User: The target is a DUF4325 domain-containing protein from Hymenobacteraceae.

Target sequence: MDARTIKLMDCVTGTSTNTEGLALSLVLLTELKDGNVVKLSLDGCTPMSSSFLNSSFGEVVEEVGMDVIKNQLRLVDYKPSEAKQIKDYLALVSSLVK

Starting minibinder: MKINIDEVYEKFGGSFEDVLDFLMKKFKELEREADKKFKDEEGSKKAKIIFRQIKIAYKKMEEAKKEDLSEEKKKSILYQLFQLYHYLAEILEQ

In silico complex, binder last:
Amino acid sequence: MDARTIKLMDCVTGTSTNTEGLALSLVLLTELKDGNVVKLSLDGCTPMSSSFLNSSFGEVVEEVGMDVIKNQLRLVDYKPSEAKQIKDYLALVSSLVK
Amino acid sequence: MKINIDEVYEKFGGSFEDVLDFLMKKFKELEREADKKFKDEEGSKKAKIIFRQIKIAYKKMEEAKKEDLSEEKKKSILYQLFQLYHYLAEILEQ
């Protein structure tokens, strides 16, 4: 297992569209499926739309499940509101995927 | 941009490998364009995004060639790759 810091805003130009979320999901899935731990930095993160969340974190949880996310995805450099938004989103989506 | 995967498949005779080969060519063209544009490192954030995503696309296409995929997964992968290509092409033109 290898830990890797990835800055969200180095992967996408913004956080408002479905396509932007897709680009983030592809980066995350590549690392998570390889068994790597990802420290996802939210430094400089712009407000995340629901479209962005659906195509990014929604796609990730659908593909690898919450166990992988809990063990391998760590948020760093975040505002409390950003962490809450992502955690609330994941809780909602994981309850629907069951 | 909306992408109709059924129309794309029809152009390539329903061949997943042929569509992937087309996408590989498109991403290679995009990489060459990006190499030219960012030679002097103008827009270094854009360059970082584009080159990172191109590497991811290559890896995803290599994996897709080797995996035994359902038709649903094949269409999803092609849709994702076409969406990614257009996104990066737009960034490159800005």

All structures and outcomes here are computed by a structural model, so they are plausible but untested. What does Lys73Tyr, in the binder's helix 4, do?

Advisor: This mutant is expected to be a much weaker binder than the starting design. Lys73 only grazes the target's Glu63, yet with tyrosine there the model finds no reliable way to dock the binder. Losing a positive charge near an acidic residue may matter, but so faint a contact hardly explains the result.

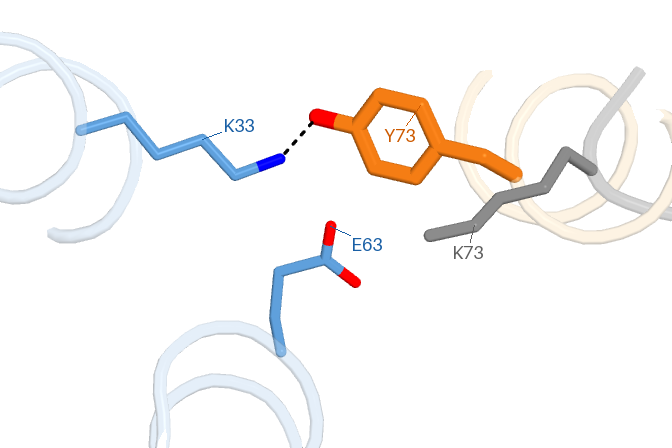
Lys73Tyr beside the target's Lys33 and Glu63, with the old side chain in gray, the new one in orange and target residues in blue. Each close-up shows one of several predicted models, with close polar atoms joined by dashes; the text goes by what most predictions agree on, which may be fewer bonds.

User: What about Ile49Trp in helix 3 together with Tyr87Asn in helix 4?

Advisor: The pair comes out far behind the starting design in the prediction. Ile49 rests against the target's Cys11, Val12 and Thr13. Tyr87 hydrogen-bonds to Thr13, including its backbone, and lies against Thr19, Glu20 and Ala23. The mutant has no dependable placement. Tryptophan may be too bulky and asparagine too short, but their effects can't be separated.

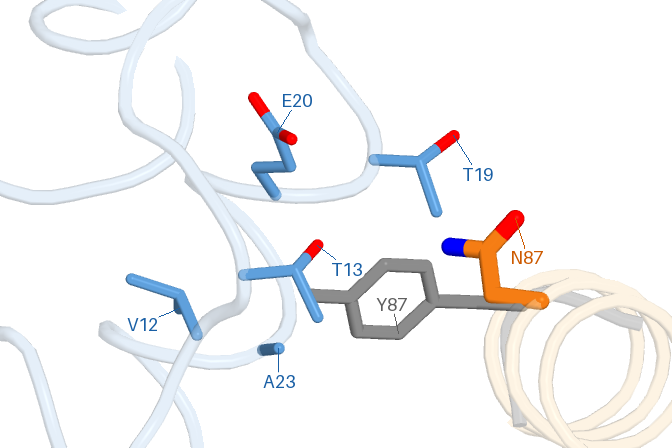
Tyr87Asn, overlaid on the earlier pose, with the target's Val12, Thr13, Thr19, Glu20 and Ala23.

User: And Gln83Phe with Tyr87His?

Advisor: Again, a much weaker binder is expected, and the starting design remains the current lead. Gln83 sits against the target's Leu22, but once both residues change, the docking is too uncertain to assign contacts. Histidine keeps a ring at 87 without tyrosine's reach toward Thr13, though the larger phenylalanine at 83 could also be responsible.

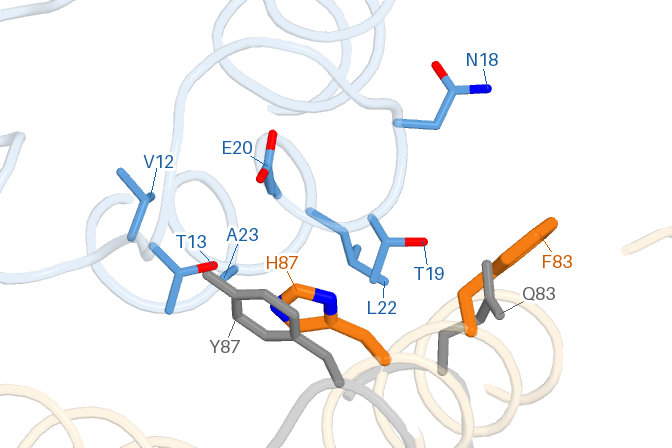
Gln83Phe and Tyr87His near the target's Thr13, Thr19, Glu20, Leu22 and Ala23.

User: How does Arg52Ile, in helix 3, fare?

Advisor: It comes out far ahead in the prediction and becomes the current lead. Arg52 lies against the target's Cys11 and Val27, whereas Ile52 touches Asp10. The binder's Lys45 also gains a hydrogen bond to the backbone of the target's Met9. Replacing a long, charged side chain with a compact one may let the helix settle more comfortably, though the contacts alone don't account for so large a gain.

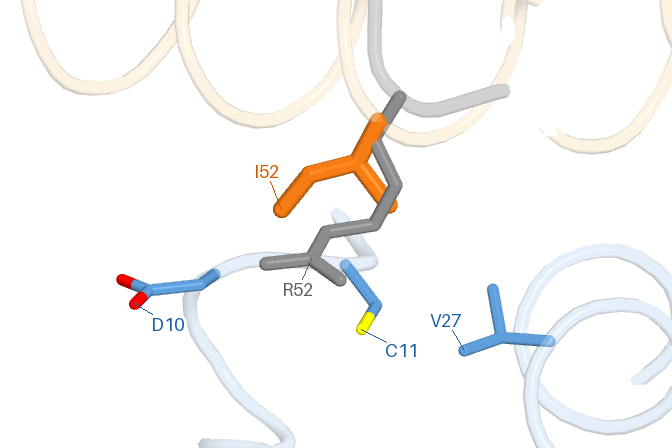
Arg52Ile with the target's Asp10, Cys11 and Val27.

User: Building on that, what does Tyr87Gln do?

Advisor: The mutant is expected to be a much weaker binder than the current lead. Tyrosine's hydrogen bonds to the target's Thr13 and its packing on Thr19, Glu20 and Ala23 give way to no convincing arrangement at all. This mutation isolates position 87. Glutamine can hydrogen-bond too, so the site probably needs tyrosine's particular combination of a broad ring and a hydroxyl at its tip.

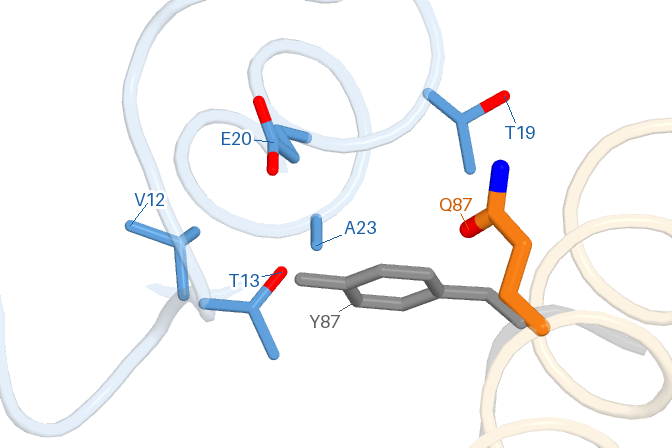
Tyr87Gln, superimposed on the earlier pose, with the target's Val12, Thr13, Thr19, Glu20 and Ala23.

User: What happens with Ile49Val and Lys60Ile, both in helix 3?

Advisor: A stronger binder is expected, and both mutations join the current lead. Val49 keeps isoleucine's contacts with the target's Cys11, Val12 and Thr13, and Ile60 meets Leu26 just as lysine does. The binder shifts, and its Gln83 loses a hydrogen bond to the target's Thr19. A nonpolar partner plausibly suits Leu26 better, and valine may fit the loop more easily, but neither can be credited alone.

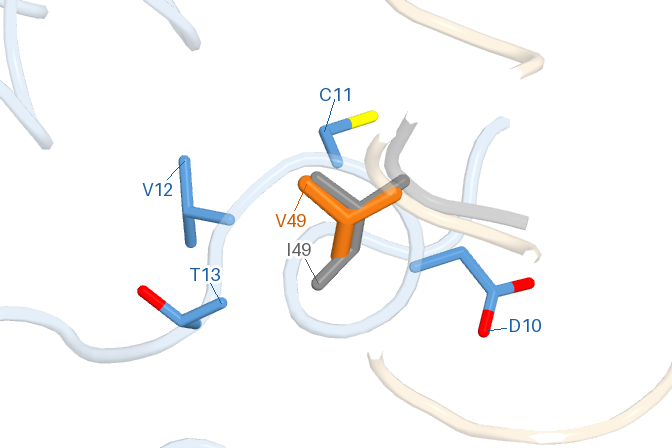
Ile49Val against the target's Asp10, Cys11, Val12 and Thr13.

User: And Ile56His with Lys59Thr, on the same helix?

Advisor: This mutant comes out behind the current lead in the prediction. Like isoleucine, His56 touches the target's Val27 and Thr30, but it leaves Leu26 and hydrogen-bonds to Glu31. Thr59 stays on Thr30 without lysine's salt bridge to Asp34. The binder moves, bringing its Leu84 onto the target's Ala23 and its Lys55 near the similarly charged Arg4. The lost bridge, reduced packing and repulsion could all contribute.

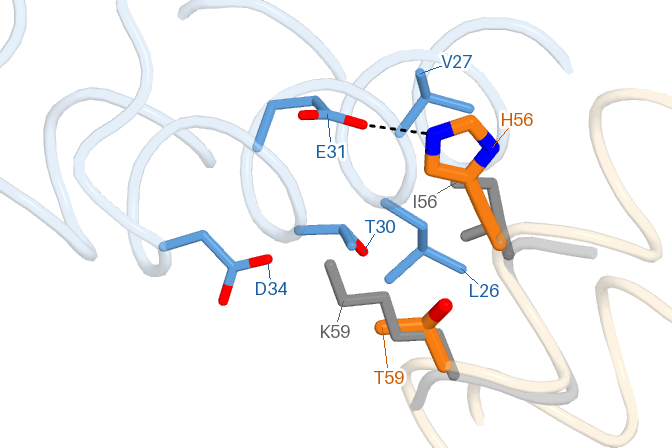
Ile56His and Lys59Thr with the target's Leu26, Val27, Thr30, Glu31 and Asp34.

User: What does Lys45Gly, also in helix 3, do?

Advisor: It comes out about level in the prediction, so the current lead stays. Lys45 hydrogen-bonds to the backbone of the target's Met9 and Val12 and touches Thr13, while glycine makes no lasting contact. Meanwhile, the binder's Gln80 gains packing and a hydrogen bond to the backbone at the target's Ala23. Either that compensates or the lysine contributes little.

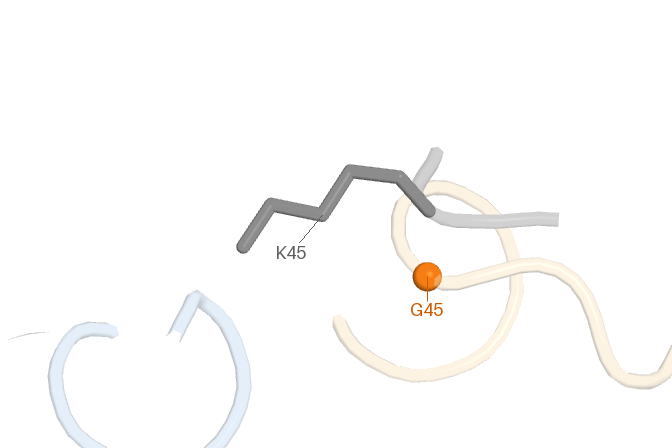
Lys45Gly, with the old binder overlaid on the new pose and no target residue near enough to draw.

User: How about Lys48Leu and Ile52Leu together?

Advisor: They are expected to give a much weaker binder than the current lead. Lys48 and Ile52 both touch the target's Asp10, the lysine through a salt bridge. In the mutant, Leu48 has no regular partner, and the binder is displaced so that Leu52 meets the target's Leu29, Lys33 and Glu63. The hold on Asp10 may help position the helix, but either the lost charge or leucine's different branching could be at fault.

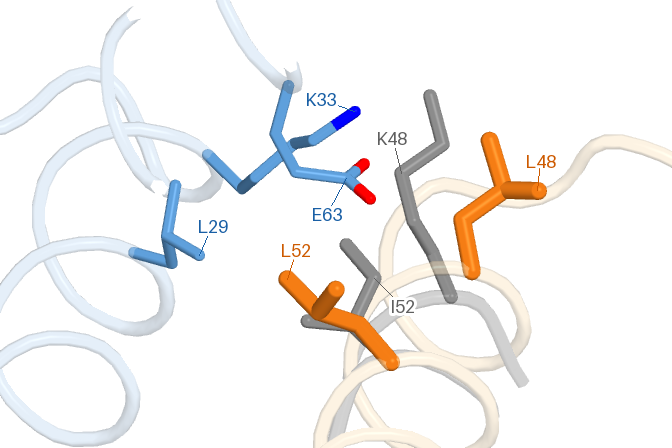
Lys48Leu and Ile52Leu, with the old binder overlaid on the new pose, near the target's Leu29, Lys33 and Glu63.

User: And Lys59Pro in helix 3 with Leu84His in helix 4?

Advisor: In the prediction, this mutant comes out far behind the current lead. Lys59 touches the target's Thr30 and pairs with Asp34, and Leu84 rests on Leu26, but the mutant has no trustworthy docked structure. Proline tends to disrupt helices, and histidine brings polarity to a nonpolar contact, so either could do the damage.

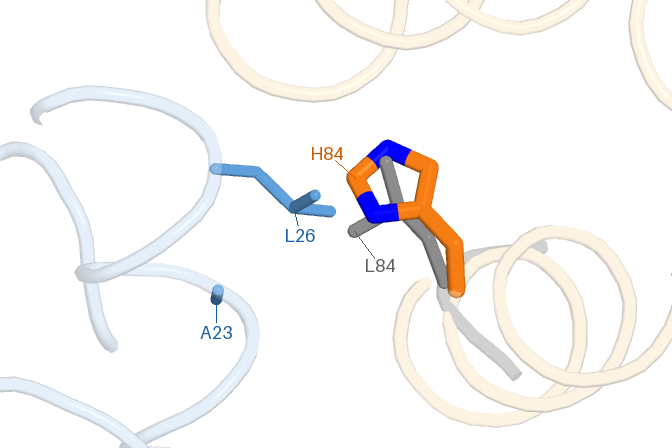
Leu84His beside the target's Ala23 and Leu26.

User: What does Lys59Leu do on its own?

Advisor: It is expected to be a much weaker binder than the current lead. Lysine's contacts with the target's Thr30 and Asp34 are lost along with any clear binding arrangement. Leucine suits a helix, so the likelier problem is the missing positive charge near Asp34. That reading also fits the threonine and proline mutants.

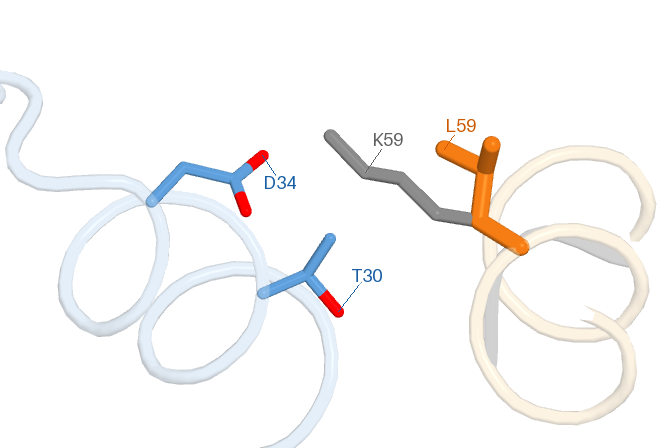
Lys59Leu, placed on the earlier pose, with the target's Thr30 and Asp34.

User: What about Glu63Arg in the binder's helix 3 and Ser76Lys in its helix 4?

Advisor: The pair comes out ahead in the prediction, and both are carried into the current lead. Neither old residue touches the target consistently. Arg63 now forms a salt bridge with the target's Asp34 and hydrogen-bonds to the backbone of Thr30, while Lys76 pairs with the target's Glu59 and Glu63. The binder shifts, and its Gln80 gains a hydrogen bond to that same Glu59. Better charge matching probably explains the gain, though each mutation's share is unknown.

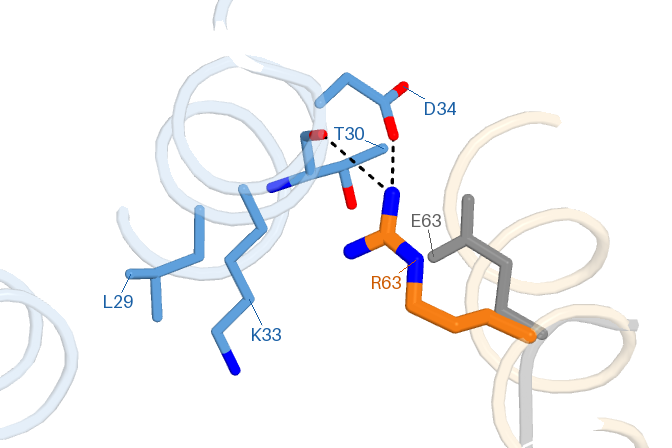
Glu63Arg with the target's Leu29, Thr30, Lys33 and Asp34.

User: How do Gln80Phe and Ile91Leu, both in helix 4, fare?

Advisor: A much weaker binder than the current lead is expected. Phe80 retains glutamine's packing on the target's Leu22 and Leu26 and touches Glu59, but cannot hydrogen-bond to it. Leu91 meets the target's Thr13 as isoleucine does, although the binder's Lys45 no longer packs there. A nonpolar ring beside a carboxylate may be costly, but these modest changes don't fully explain the drop.

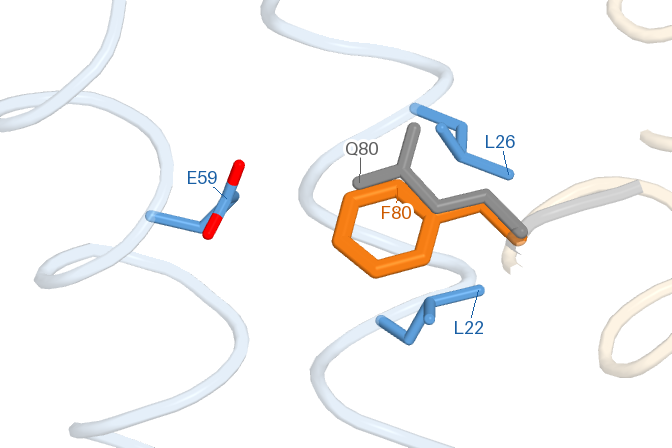
Gln80Phe with the target's Leu22, Leu26 and Glu59.

User: And Gln53Ile in helix 3 with Lys76Asn?

Advisor: That mutant comes out behind the current lead in the prediction. Ile53 still touches the target's Ala23 but lacks glutamine's hydrogen bonds to the backbone of Cys11 and Ala23. Asn76 gives up the salt bridges to the target's Glu59 and Glu63, and the binder's Gln80 loses its bond to Glu59. Polar links vanish at both sites, and either loss could account for the result.

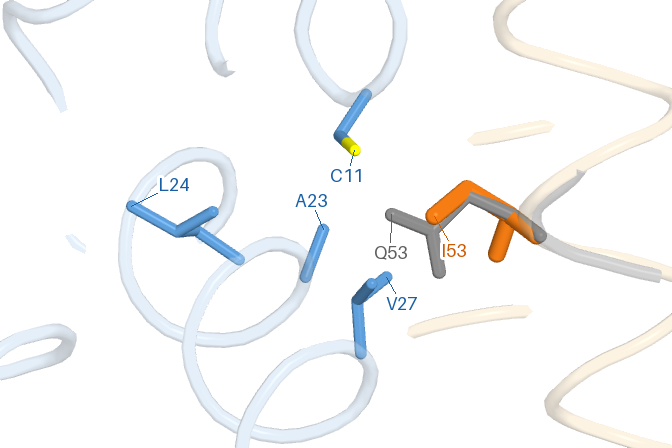
Gln53Ile among the target's Cys11, Ala23, Leu24 and Val27.

User: What does Glu71Lys, in helix 4, do?

Advisor: It is expected to bind about as well as the current lead and isn't kept. Neither residue at 71 stays in contact with the target. The binder's Lys59 picks up a salt bridge to the target's Glu31, with no apparent benefit. Added positive charge seems to do little where it has no partner.

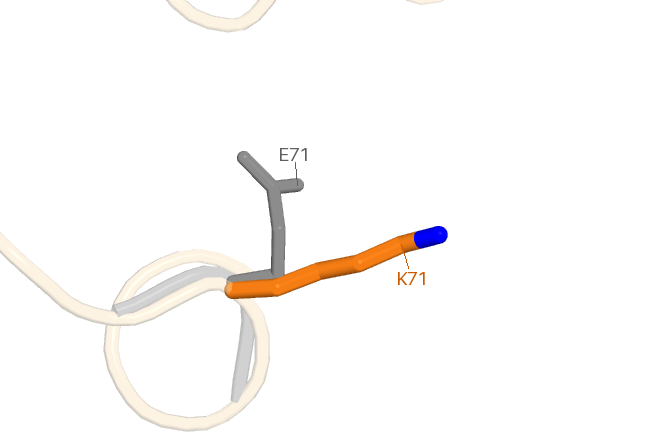
Glu71Lys, with no target residue close enough to show.

User: What about Lys45Gln with Ile56Ala?

Advisor: The prediction puts this mutant roughly level with the current lead, which stays. Gln45 preserves the hydrogen bonds to the backbone of the target's Met9 and Val12 but leaves Thr13. Ala56 keeps Val27 and loses Leu26 and Thr30. The binder's Ile52 and Ile60 now reach Val27 and Thr30 respectively, and its Val49 forms a backbone-to-backbone hydrogen bond with Asp10. These neighbors may make up for the smaller side chain.

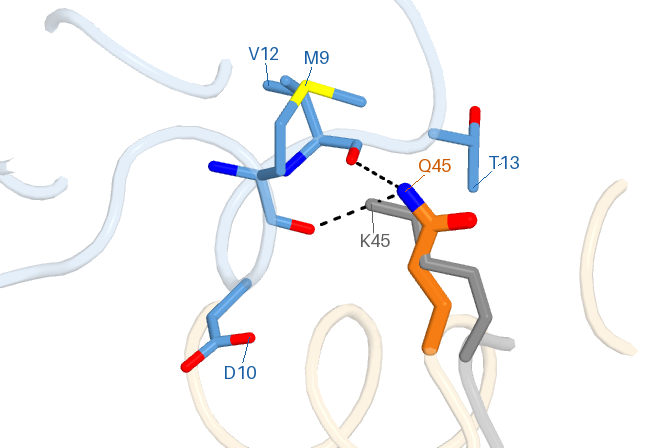
Lys45Gln with the target's Met9, Asp10, Val12 and Thr13.

User: Which design is best overall, and what does this target want from a binder?

Advisor: The best carries Ile49Val, Arg52Ile, Lys60Ile, Glu63Arg and Ser76Lys. It is expected to be a much stronger binder than the starting design, and its interface is modelled with confidence.

Final sequence: MKINIDEVYEKFGGSFEDVLDFLMKKFKELEREADKKFKDEEGSKKAKVIFIQIKIAYKIMERAKKEDLSEEKKKKILYQLFQLYHYLAEILEQ

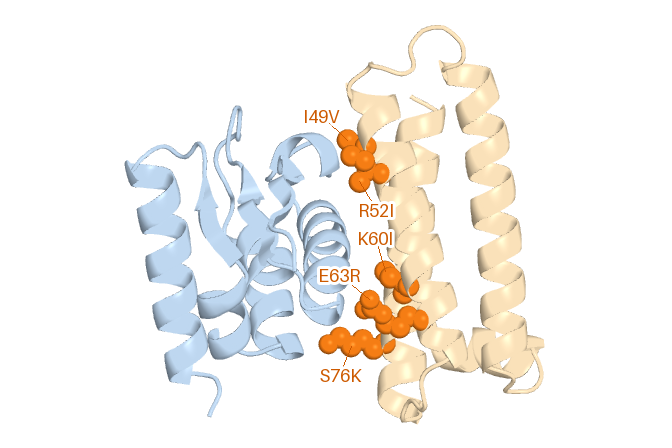
The final complex, with the target in pale blue, the binder in pale orange and side chains that differ from the start as orange spheres.

The predictions favor binder helices 3 and 4 lying across the target's Asp10 to Thr13 stretch and its helix from Thr19 to Asp34. The clearest preferences are tyrosine at 87, joining Thr13 to that helix, and isoleucine over arginine at 52. Compact nonpolar side chains suit the packing sites, with Val49 against the loop and Ile60 and Leu84 on the target's Leu26. Glutamines at 53 and 80 supply hydrogen bonds that seem worth keeping, although neither is changed alone.

Positive charge is favored where it faces an acidic target residue: Lys48 by Asp10, Arg63 by Asp34, and Lys76 by Glu59 and Glu63. Lys59 appears important before Arg63 arrives, though in the final design it only touches Thr30. Positions 45 and 71 look tolerant, and 56 accepts alanine alongside Gln45.

The predictions argue against replacing Tyr87, or putting leucine at 59 or tyrosine at 73. More tentatively, since these changes come in pairs, they discourage large aromatic residues at 49, 80 and 83, proline within helix 3, and trading the binder's salt bridges and hydrogen bonds for nonpolar bulk.